Interviewer: Which surface of the target does the antibody cover?

Designer: The target is an IS110 family transposase from Corynebacterium, possibly just one domain. The antibody covers a helix, the loop after it and neighbouring acidic patches, reaching the N-terminus. All structures and binding effects here are computed predictions, however plausible, and none is measured.

Interviewer: The target sequence is MAYDFVIGMDVGKYFHHACVLDPQGRQVLSKRINQHEGSLRKIFGKFLTSDAEVLVVVDQPNNIGRLTVTVAQAIGADVRYLPGL

The starting antibody is VH: EVQLVESGGGVVQPGRSLRLSCAASGFTFSKYAMHWVRQAPGKGLEWVAVIRKNGIRKYYADSVKGRFTISRDNSKSTLYLQMNNLRAEDTAVYYCARNLGGYPRRGRSALDGLDYWGQGTLVTVSS VL: QSVLTQPPSVSAAPGQKVTISCSGSSSKFANRIVSWYQQLPGTAPKLLIYDNNKRPSGIPDRFSGSKSGTSATLGITGLQTGDEADYYCGTYDYEELAYVFGGGTKLTVL

Predicted structure:
């Protein structure tokens, strides 16, 4: 599936780092985000339109990343786990 | 010269089914999300459904969920609306509309909006 | 479901200015982009404003849009009799996964 935006999430206990890529792989956003549902919805919402296909990629889906995964799924994004190397 | 032409409207009895088509031309159909929007006589616009570019993600207004199915055939540049178990309140002009595509540059939000509309097809649900 | 509230009608004389408001029922409306649509009598709607304040090609600059907080505004200056139409705001509600229109505003040019 082709995506309009890919949101890479480096998830942490209190904060996350979000990196958003366009379809050409260019970075359109890089931001630190609080571990808070409202903050996650706000940043994901910038890229959610009636048209856009969005993928959220998390480096840790369990425990620390659970809120991020849950919010992303609730607002209609696909979620994929990509472990750090 | 984007063109959208709806067809398949008519008069049907409650509980029956009807299938609407929207023939698209003048643009690369497969690159755009598409919507159905309806307007009851003398009333405002009511969004009905959207289908995204590859036909996988589909969303519906609560008023039609479970009864209507949006679909697309990208090889024929055609959008469809299957309407089952029709009710009197489904009486409306049905428009197809194209979603304005685009993506942000740094610091801008994604684009949205229904930039081209067909002329509509009338569906009347009446005993 | 989001509700977008518009006044049912507005009126003004030719040459004057009018504004049409669109208010979201949720504080989350502040983070959403708004489009405006014009529907002339007996015709299909037409996109008038997108991305809160941008005009498609062919829309004259006497049409303007703005958004602040939970409210969006369509402004029309130099009113002409041909502007007599219904005007709708619209936005995508990513919480409900649904596009939403306001109830519409009938503009009468007297």
């Amino acid at each position: 599936m082709a995506y309009d935006f890919v949101i890479g999430m480096d998830v942490g206990k209190y904060f996350h780092h979000a990196c958003v890529l366009d379809p050409q792989g260019r970075q359109v956003l890089s931001k630190r985000i609080n571990q808070h549902e409202g903050s996650l919805r706000k940043i994901f919402g910038k890229f959610l339109t009636s048209d856009a296909e969005v993928l959220v990629v998390v480096d840790q889906p369990n425990n620390i990343g659970r809120l991020t995964v849950t919010v992303a799924q609730a607002i209609g994004a696909d979620v994929r786990y990509l472990p750090g190397l | 010269e984007v063109q959208l032409v709806e067809s398949g409207g008519g008069v049907v009895q409650p509980g029956r089914s009807l299938r609407l088509s929207c023939a698209a031309s003048g643009f690369t159909f497969s690159k755009y999300a598409m919507h159905w929007v309806r307007q009851a006589p003398g009333k405002g616009l009511e969004w009905v459904a959207v289908i995204r570019k590859n036909g996988i993600r589909k969303y519906y207004a609560d008023s039609v969920k479970g009864r209507f199915t949006i679909s697309r055939d990208n090889s024929k540049s055609t959008l469809y609306l299957q309407m089952n178990n029709l009710r009197a309140e489904d009486t409306a002009v049905y428009y197809c509309a194209r979603n304005l595509g685009g993506y942000p540059r740094r610091g801008r939000s994604a684009l949205d909006g229904l930039d081209y509309w067909g002329q509509g097809t009338l569906v009347t649900v009446s005993s | 479901q989001s509700v977008l509230t518009q006044p049912p009608s507005v009126s003004a004389a030719p040459g004057q200015k009018v504004t049409i408001s669109c208010s979201g029922s949720s504080s989350k409306f502040a983070n959403r982009i708004v489009s405006w649509y014009q529907q002339l009598p007996g015709t299909a709607p037409k996109l008038l404003i997108y991305d809160n304040n941008k005009r498609p090609s062919g829309i004259p600059d006497r049409f303007s849009g703005s958004k602040s907080g939970t409210s969006a505004t369509l402004g029309i200056t130099g009113l002409q009799t041909g502007d007599e139409a219904d005007y709708y705001c619209g936005t995508y509600d990513y919480e409900e996964l649904a596009y939403v229109f306001g109830g519409g505003t009938k503009l009468t040019v007297l």

Numbering is sequential along each chain. Antibody residues carry VH or VL, and unlabelled ones are the target's. What does VH p.Arg57Phe + VH p.Gly101Tyr do?

Designer: VH Arg57 forms salt bridges with Glu53 and Asp78 and hydrogen-bonds to the Gly76 backbone, while VH Gly101 grazes Asp51. Predicted binding is much weaker, with no reliable pose. Lost charge pairing or added bulk could be responsible.

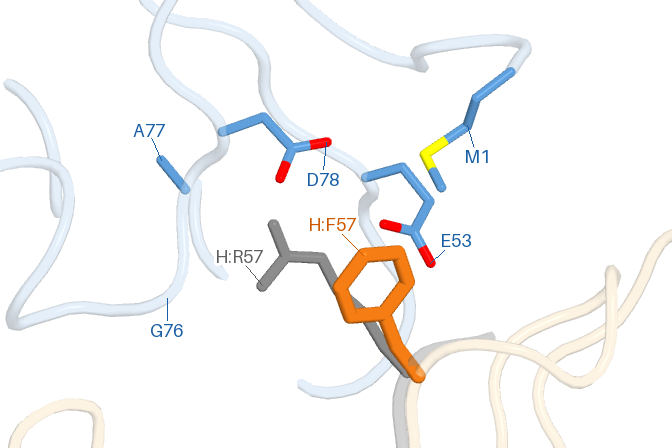
VH p.Arg57Phe near Glu53, Gly76 and Asp78, with the old side chain gray, the new orange and target residues blue. Dashes in these pictures mark polar contacts in a single prediction; a bond that most other predictions lack is treated as absent in the text.

Interviewer: And VH p.Arg52Leu + VH p.Lys53Asp?

Designer: VH Arg52 hydrogen-bonds to the backbone of Thr49, Ser50 and Ala52 and pairs with Glu53. VH Lys53 pairs with Asp4 and Asp51. The modelled interaction gets much weaker, and its geometry is uncertain. Removing two positive charges and adding a negative one probably suits this acidic patch poorly.

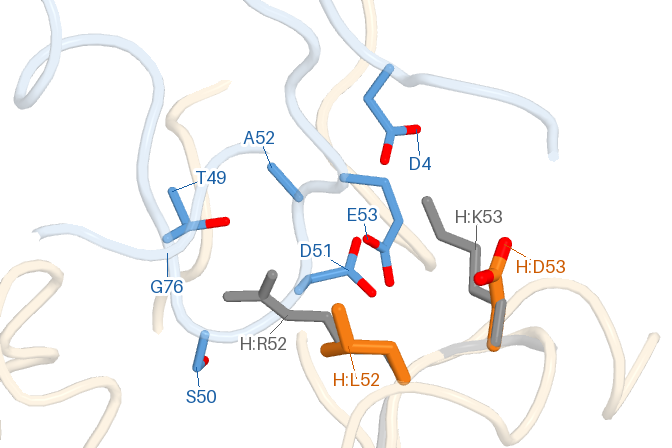
VH p.Arg52Leu + VH p.Lys53Asp near Asp4, Asp51 and Glu53.

Interviewer: What about VH p.Tyr59His + VH p.Asp112Met?

Designer: VH Tyr59 brushes Gly76, while VH Asp112 rests on Thr49 and hydrogen-bonds to Ser50. Predicted binding is far weaker, without a dependable pose. Methionine is unlikely to replace those bonds, though either swap may contribute.

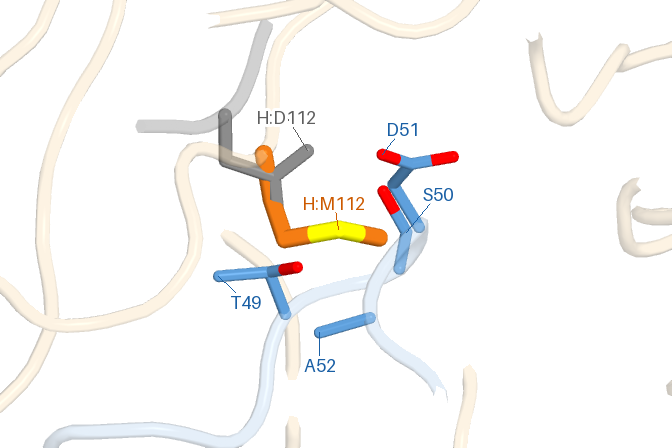
VH p.Asp112Met beside Thr49 and Ser50.

Interviewer: How does VH p.Arg52Asn fare alone?

Designer: It replaces the arginine that binds the loop backbone and Glu53. The modelled interaction gets much weaker, and no convincing placement emerges. Asparagine can donate hydrogen bonds, but probably lacks the necessary reach and charge.

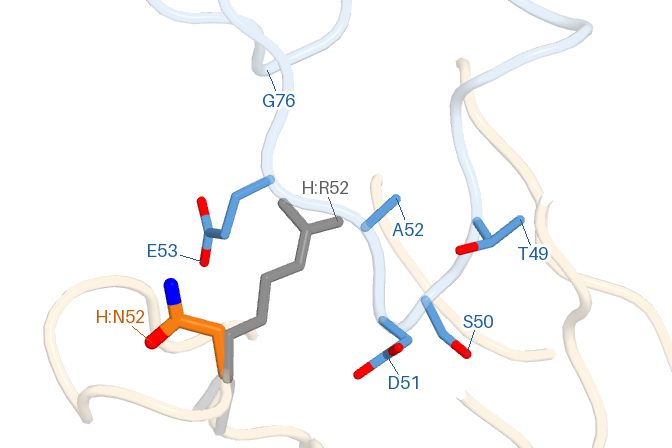
VH p.Arg52Asn near Thr49, Ala52 and Glu53.

Interviewer: What happens with VL p.Asn31Gln + VL p.Tyr92Leu?

Designer: VL Asn31 lies against Lys42, and VL Tyr92 against Leu48, Thr49 and Ser50. Predicted binding is weaker, with the pose unresolved. Leucine may cover the loop less well than a broad ring, but the swaps cannot be separated.

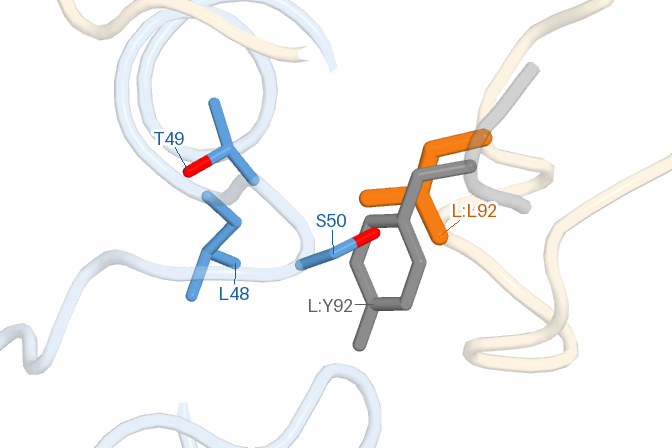
VL p.Tyr92Leu beside Leu48, Thr49 and Ser50.

Interviewer: And VH p.Asn54Tyr + VL p.Glu95Asn?

Designer: VH Asn54 skims Met1 and Glu53, and VL Glu95 forms a salt bridge with Arg41. The modelled interaction gets stronger, making this variant the parent sequence. VH Tyr54 packs against Met1, Ala2 and Glu53 and hydrogen-bonds to the Ala2 backbone, while VL Asn95 hydrogen-bonds to Arg41. The ring plausibly fills unused space, although neither swap is isolated.

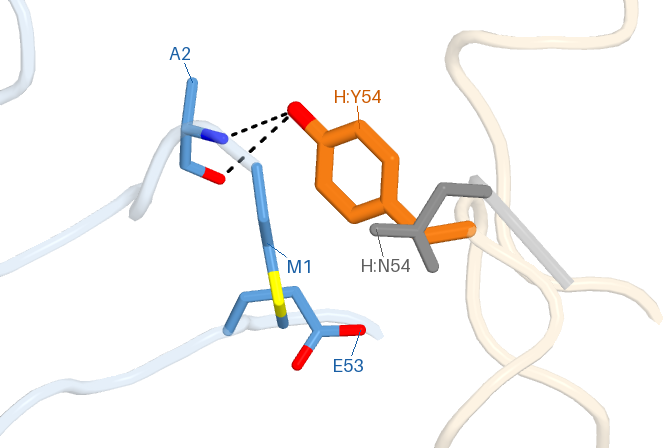
VH p.Asn54Tyr beside Met1, Ala2 and Glu53.

Interviewer: What does VL p.Tyr94Leu + VL p.Tyr99Gly do?

Designer: VL Tyr94 sits against Gly45 and Ile75, and VL Tyr99 grazes Ser50. Predicted binding is weaker. The leucine only brushes Gly76, and the glycine makes no lasting contact. The antibody shifts, losing the hydrogen bonds from VH Ala33 to Asp51 and VH Arg52 to Thr49, so one or both rings may brace it.

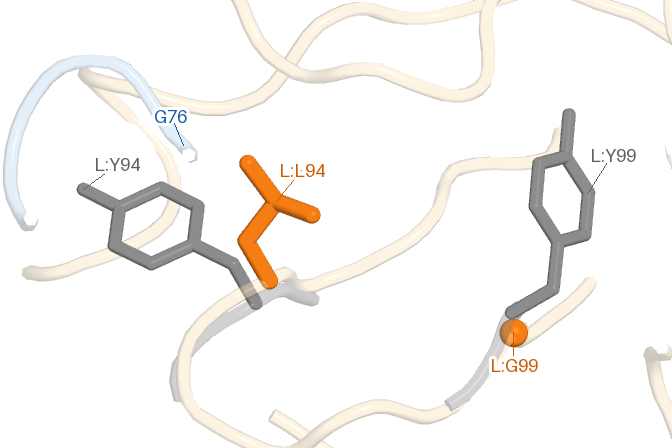
VL p.Tyr94Leu + VL p.Tyr99Gly, with Gly76 drawn.

Interviewer: How about VH p.Tyr54Arg + VH p.Ser109Val?

Designer: VH Tyr54 covers the N-terminus and Glu53, while VH Ser109 touches Lys46. The modelled interaction gets far weaker, leaving no trustworthy pose. Arginine may pack worse than the ring, or branched valine may crowd the helix.

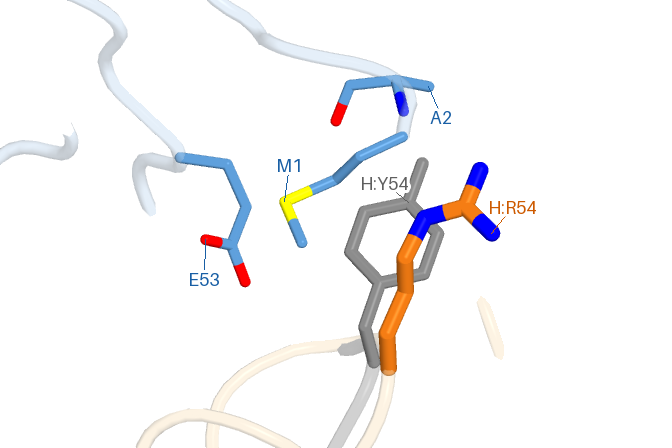
VH p.Tyr54Arg near Met1, Ala2 and Glu53.

Interviewer: And VH p.Arg52Leu + VH p.Arg57Gly?

Designer: VH Arg52 holds the loop backbone, while VH Arg57 binds the backbone of Gly76 and Ala77 and pairs with Asp78. Predicted binding is much weaker, with no settled arrangement. Neither replacement side chain offers charge or hydrogen bonds, which likely removes two anchors.

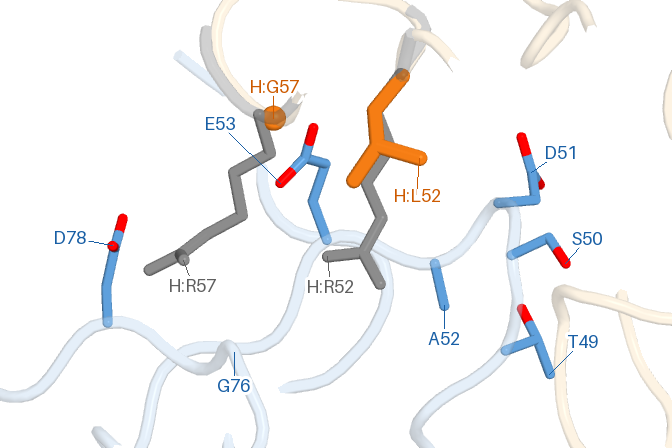
VH p.Arg52Leu + VH p.Arg57Gly near Thr49, Glu53 and Asp78.

Interviewer: What comes of VH p.Asn99Leu + VH p.Gly107Arg?

Designer: VH Asn99 rests on Asp51, and VH Gly107 lightly touches Val28. The modelled interaction gets much weaker, and the pose is unclear. Leucine may suit the polar loop poorly, or arginine may not fit where glycine does.

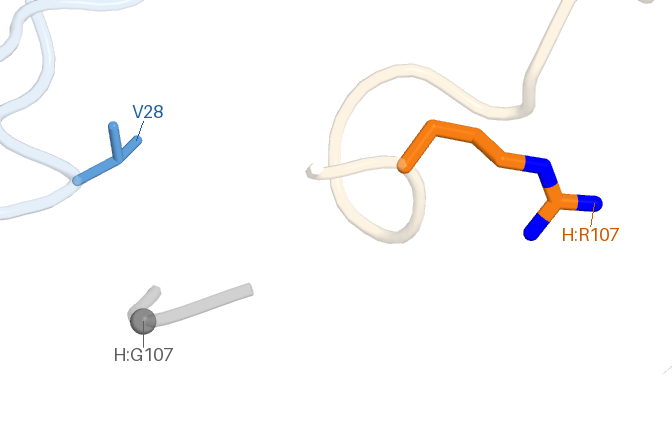
VH p.Gly107Arg near Val28.

Interviewer: What about VH p.Arg52Lys + VH p.Leu111Ser?

Designer: VH Arg52 bonds to the backbone of Thr49, Ser50 and Ala52, while VH Leu111 grazes Thr49. Predicted binding is stronger, and both swaps enter the parent sequence. Lysine keeps the Thr49 and Ala52 bonds, serine still grazes Thr49, and VH Asn99 gains a bond to the Asp51 backbone. A long, positive side chain seems to suit VH position 52, though either swap could supply the gain.

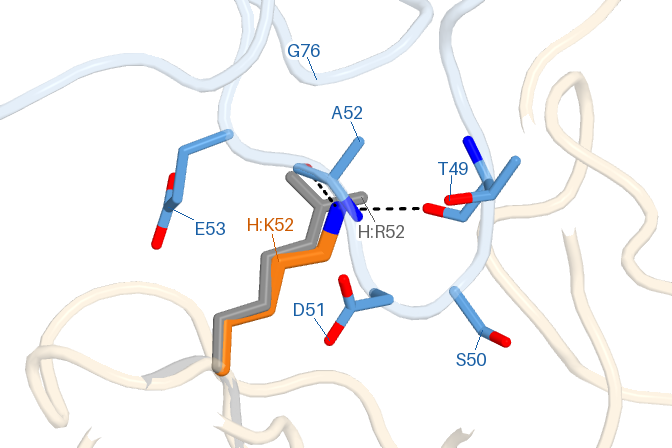
VH p.Arg52Lys near Thr49, Ala52 and Glu53.

Interviewer: And VH p.Tyr103Phe + VL p.Leu97Tyr?

Designer: VH Tyr103 lies against Phe5 and Pro23 and hydrogen-bonds to Gln24. VL Leu97 meets Ile75. The modelled interaction gets far weaker, with no credible pose. Phenylalanine lacks the bonding hydroxyl, and the new tyrosine may crowd Ile75, but the cause is unresolved.

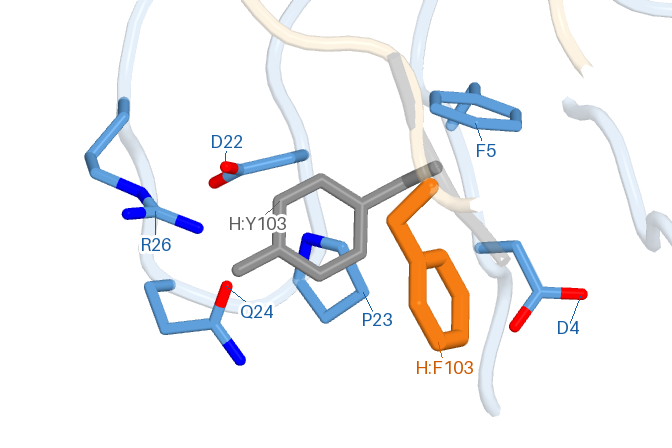
VH p.Tyr103Phe near Phe5, Pro23 and Gln24.

Interviewer: How does VH p.Tyr103Arg + VL p.Tyr99Trp compare?

Designer: VH Tyr103 has those same contacts, and VL Tyr99 just reaches Ser50. Predicted binding is stronger, so this becomes the parent sequence. Tryptophan packs against Ser50, perhaps helped by its larger ring, while arginine merely brushes Phe5. Some contacts elsewhere disappear, including that Asp51 backbone bond. The Gln24 bond appears dispensable, which casts suspicion on VL Tyr97 in the previous variant.

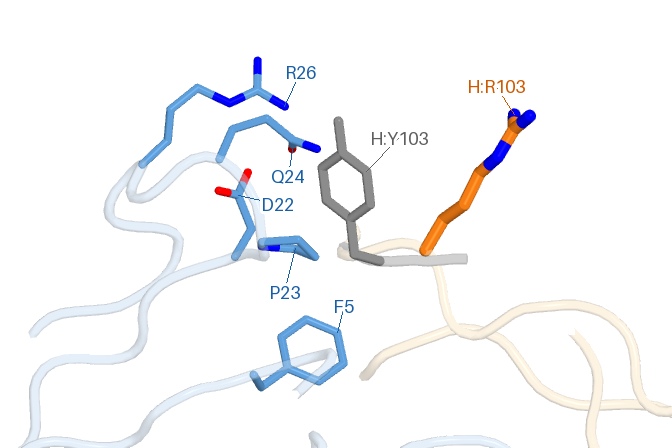
VH p.Tyr103Arg near Phe5, Pro23 and Gln24.

Interviewer: What does VL p.Arg32Tyr do?

Designer: VL Arg32 has no persistent contact with the target. The modelled interaction gets stronger, and the swap joins the parent sequence. Tyrosine has no persistent contact either, so the contacts leave this unexplained.

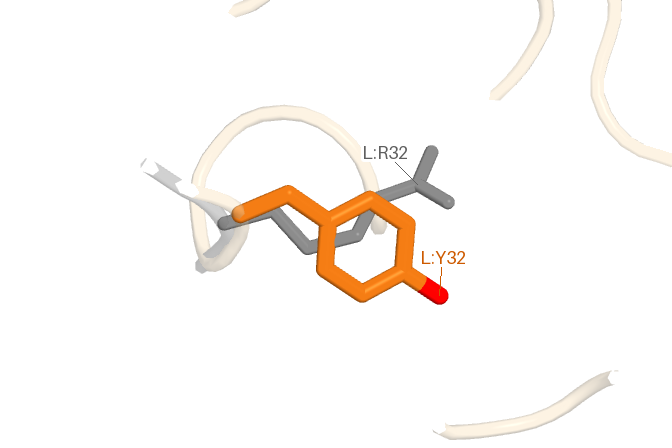
VL p.Arg32Tyr, with no target residue close enough to draw.

Interviewer: And VH p.Lys52Asn + VL p.Leu97Ser?

Designer: VH Lys52 bonds to the Thr49 and Ala52 backbone, and VL Leu97 rests on Ile75. Predicted binding is much weaker. Asparagine contacts only Glu53, serine hardly reaches Ile75, and VH Arg57 loses its Ala77 contacts while pairing with Glu53. Both replacements are probably too short, consistent with the earlier asparagine at VH position 52.

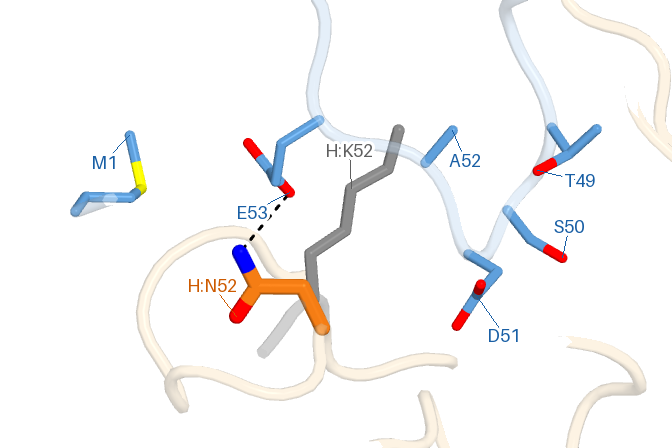
VH p.Lys52Asn near Thr49, Ala52 and Glu53.

Interviewer: What about VH p.Tyr54Phe + VH p.Arg106Asp?

Designer: VH Tyr54 covers Met1, Ala2 and Glu53 and bonds to the Ala2 backbone, while VH Arg106 has no stable contact. Predicted binding is about the same, so the parent sequence stays. Phenylalanine keeps the packing and adds Tyr3, VH Lys53 picks up an Ala2 bond, and the aspartate stays clear. The ring seems to matter more than its hydroxyl.

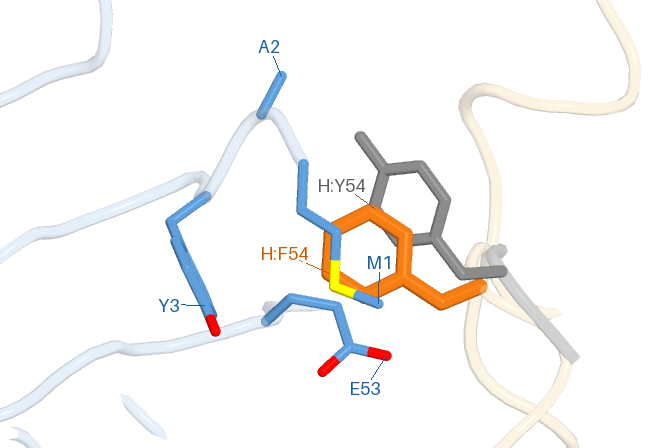
VH p.Tyr54Phe beside Met1, Ala2, Tyr3 and Glu53.

Interviewer: And VH p.Lys31Arg?

Designer: VH Lys31 only skims Asp51. The modelled interaction is essentially unchanged, and the swap is not kept. Arginine skims it too, presumably preserving the same peripheral charge.

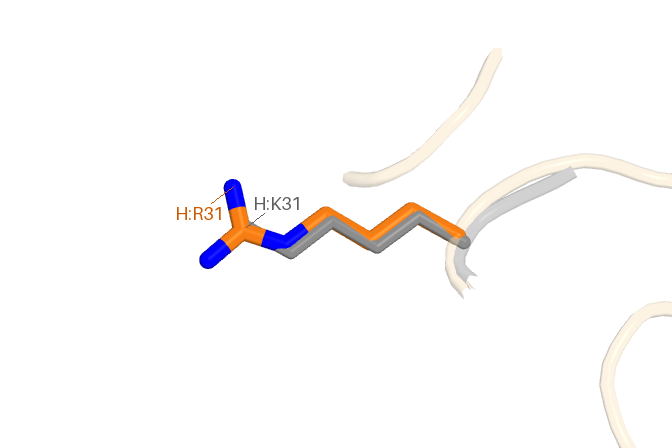
VH p.Lys31Arg, with no target residue close enough to draw.

Interviewer: Which design comes out best?

Designer: The one carrying VH p.Arg52Lys + VH p.Asn54Tyr + VH p.Tyr103Arg + VH p.Leu111Ser + VL p.Arg32Tyr + VL p.Glu95Asn + VL p.Tyr99Trp. Its predicted binding is much stronger than at the start, with a confidently modelled interface.

Its sequence is VH: EVQLVESGGGVVQPGRSLRLSCAASGFTFSKYAMHWVRQAPGKGLEWVAVIKKYGIRKYYADSVKGRFTISRDNSKSTLYLQMNNLRAEDTAVYYCARNLGGRPRRGRSASDGLDYWGQGTLVTVSS VL: QSVLTQPPSVSAAPGQKVTISCSGSSSKFANYIVSWYQQLPGTAPKLLIYDNNKRPSGIPDRFSGSKSGTSATLGITGLQTGDEADYYCGTYDYNELAWVFGGGTKLTVL

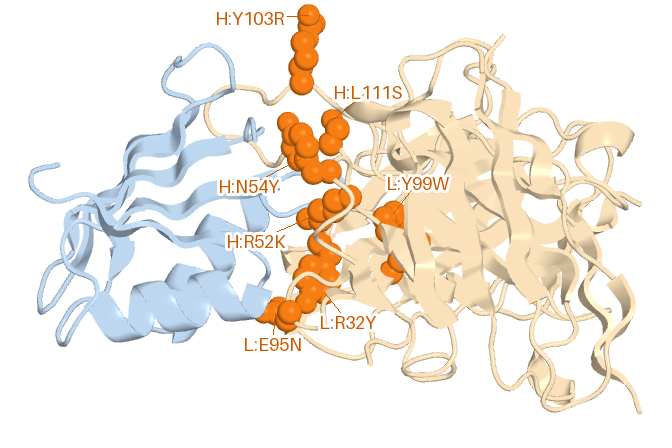
The whole final complex, with the target pale blue, the antibody pale orange and changed side chains as orange spheres.

Interviewer: What does this target want from a binder?

Designer: The predictions favor long, positive side chains along its acidic surface: VH Lys52 reaching the Thr49 and Ala52 backbone, VH Lys53 at Asp4, and VH Arg57 at Asp78. They favor polar VH Asn99 and VH Asp112 bonding to Ser50. Rings suit VH position 54 over the N-terminus and VL positions 92, 94 and 99 along the helix and loop, with VL Leu97 against Ile75.

They disfavor short or uncharged residues at VH position 52. Evidence from paired swaps is less certain, but argues against removing the other positive anchors, making the Ser50 partners hydrophobic, shrinking those VL rings or resizing VL Leu97.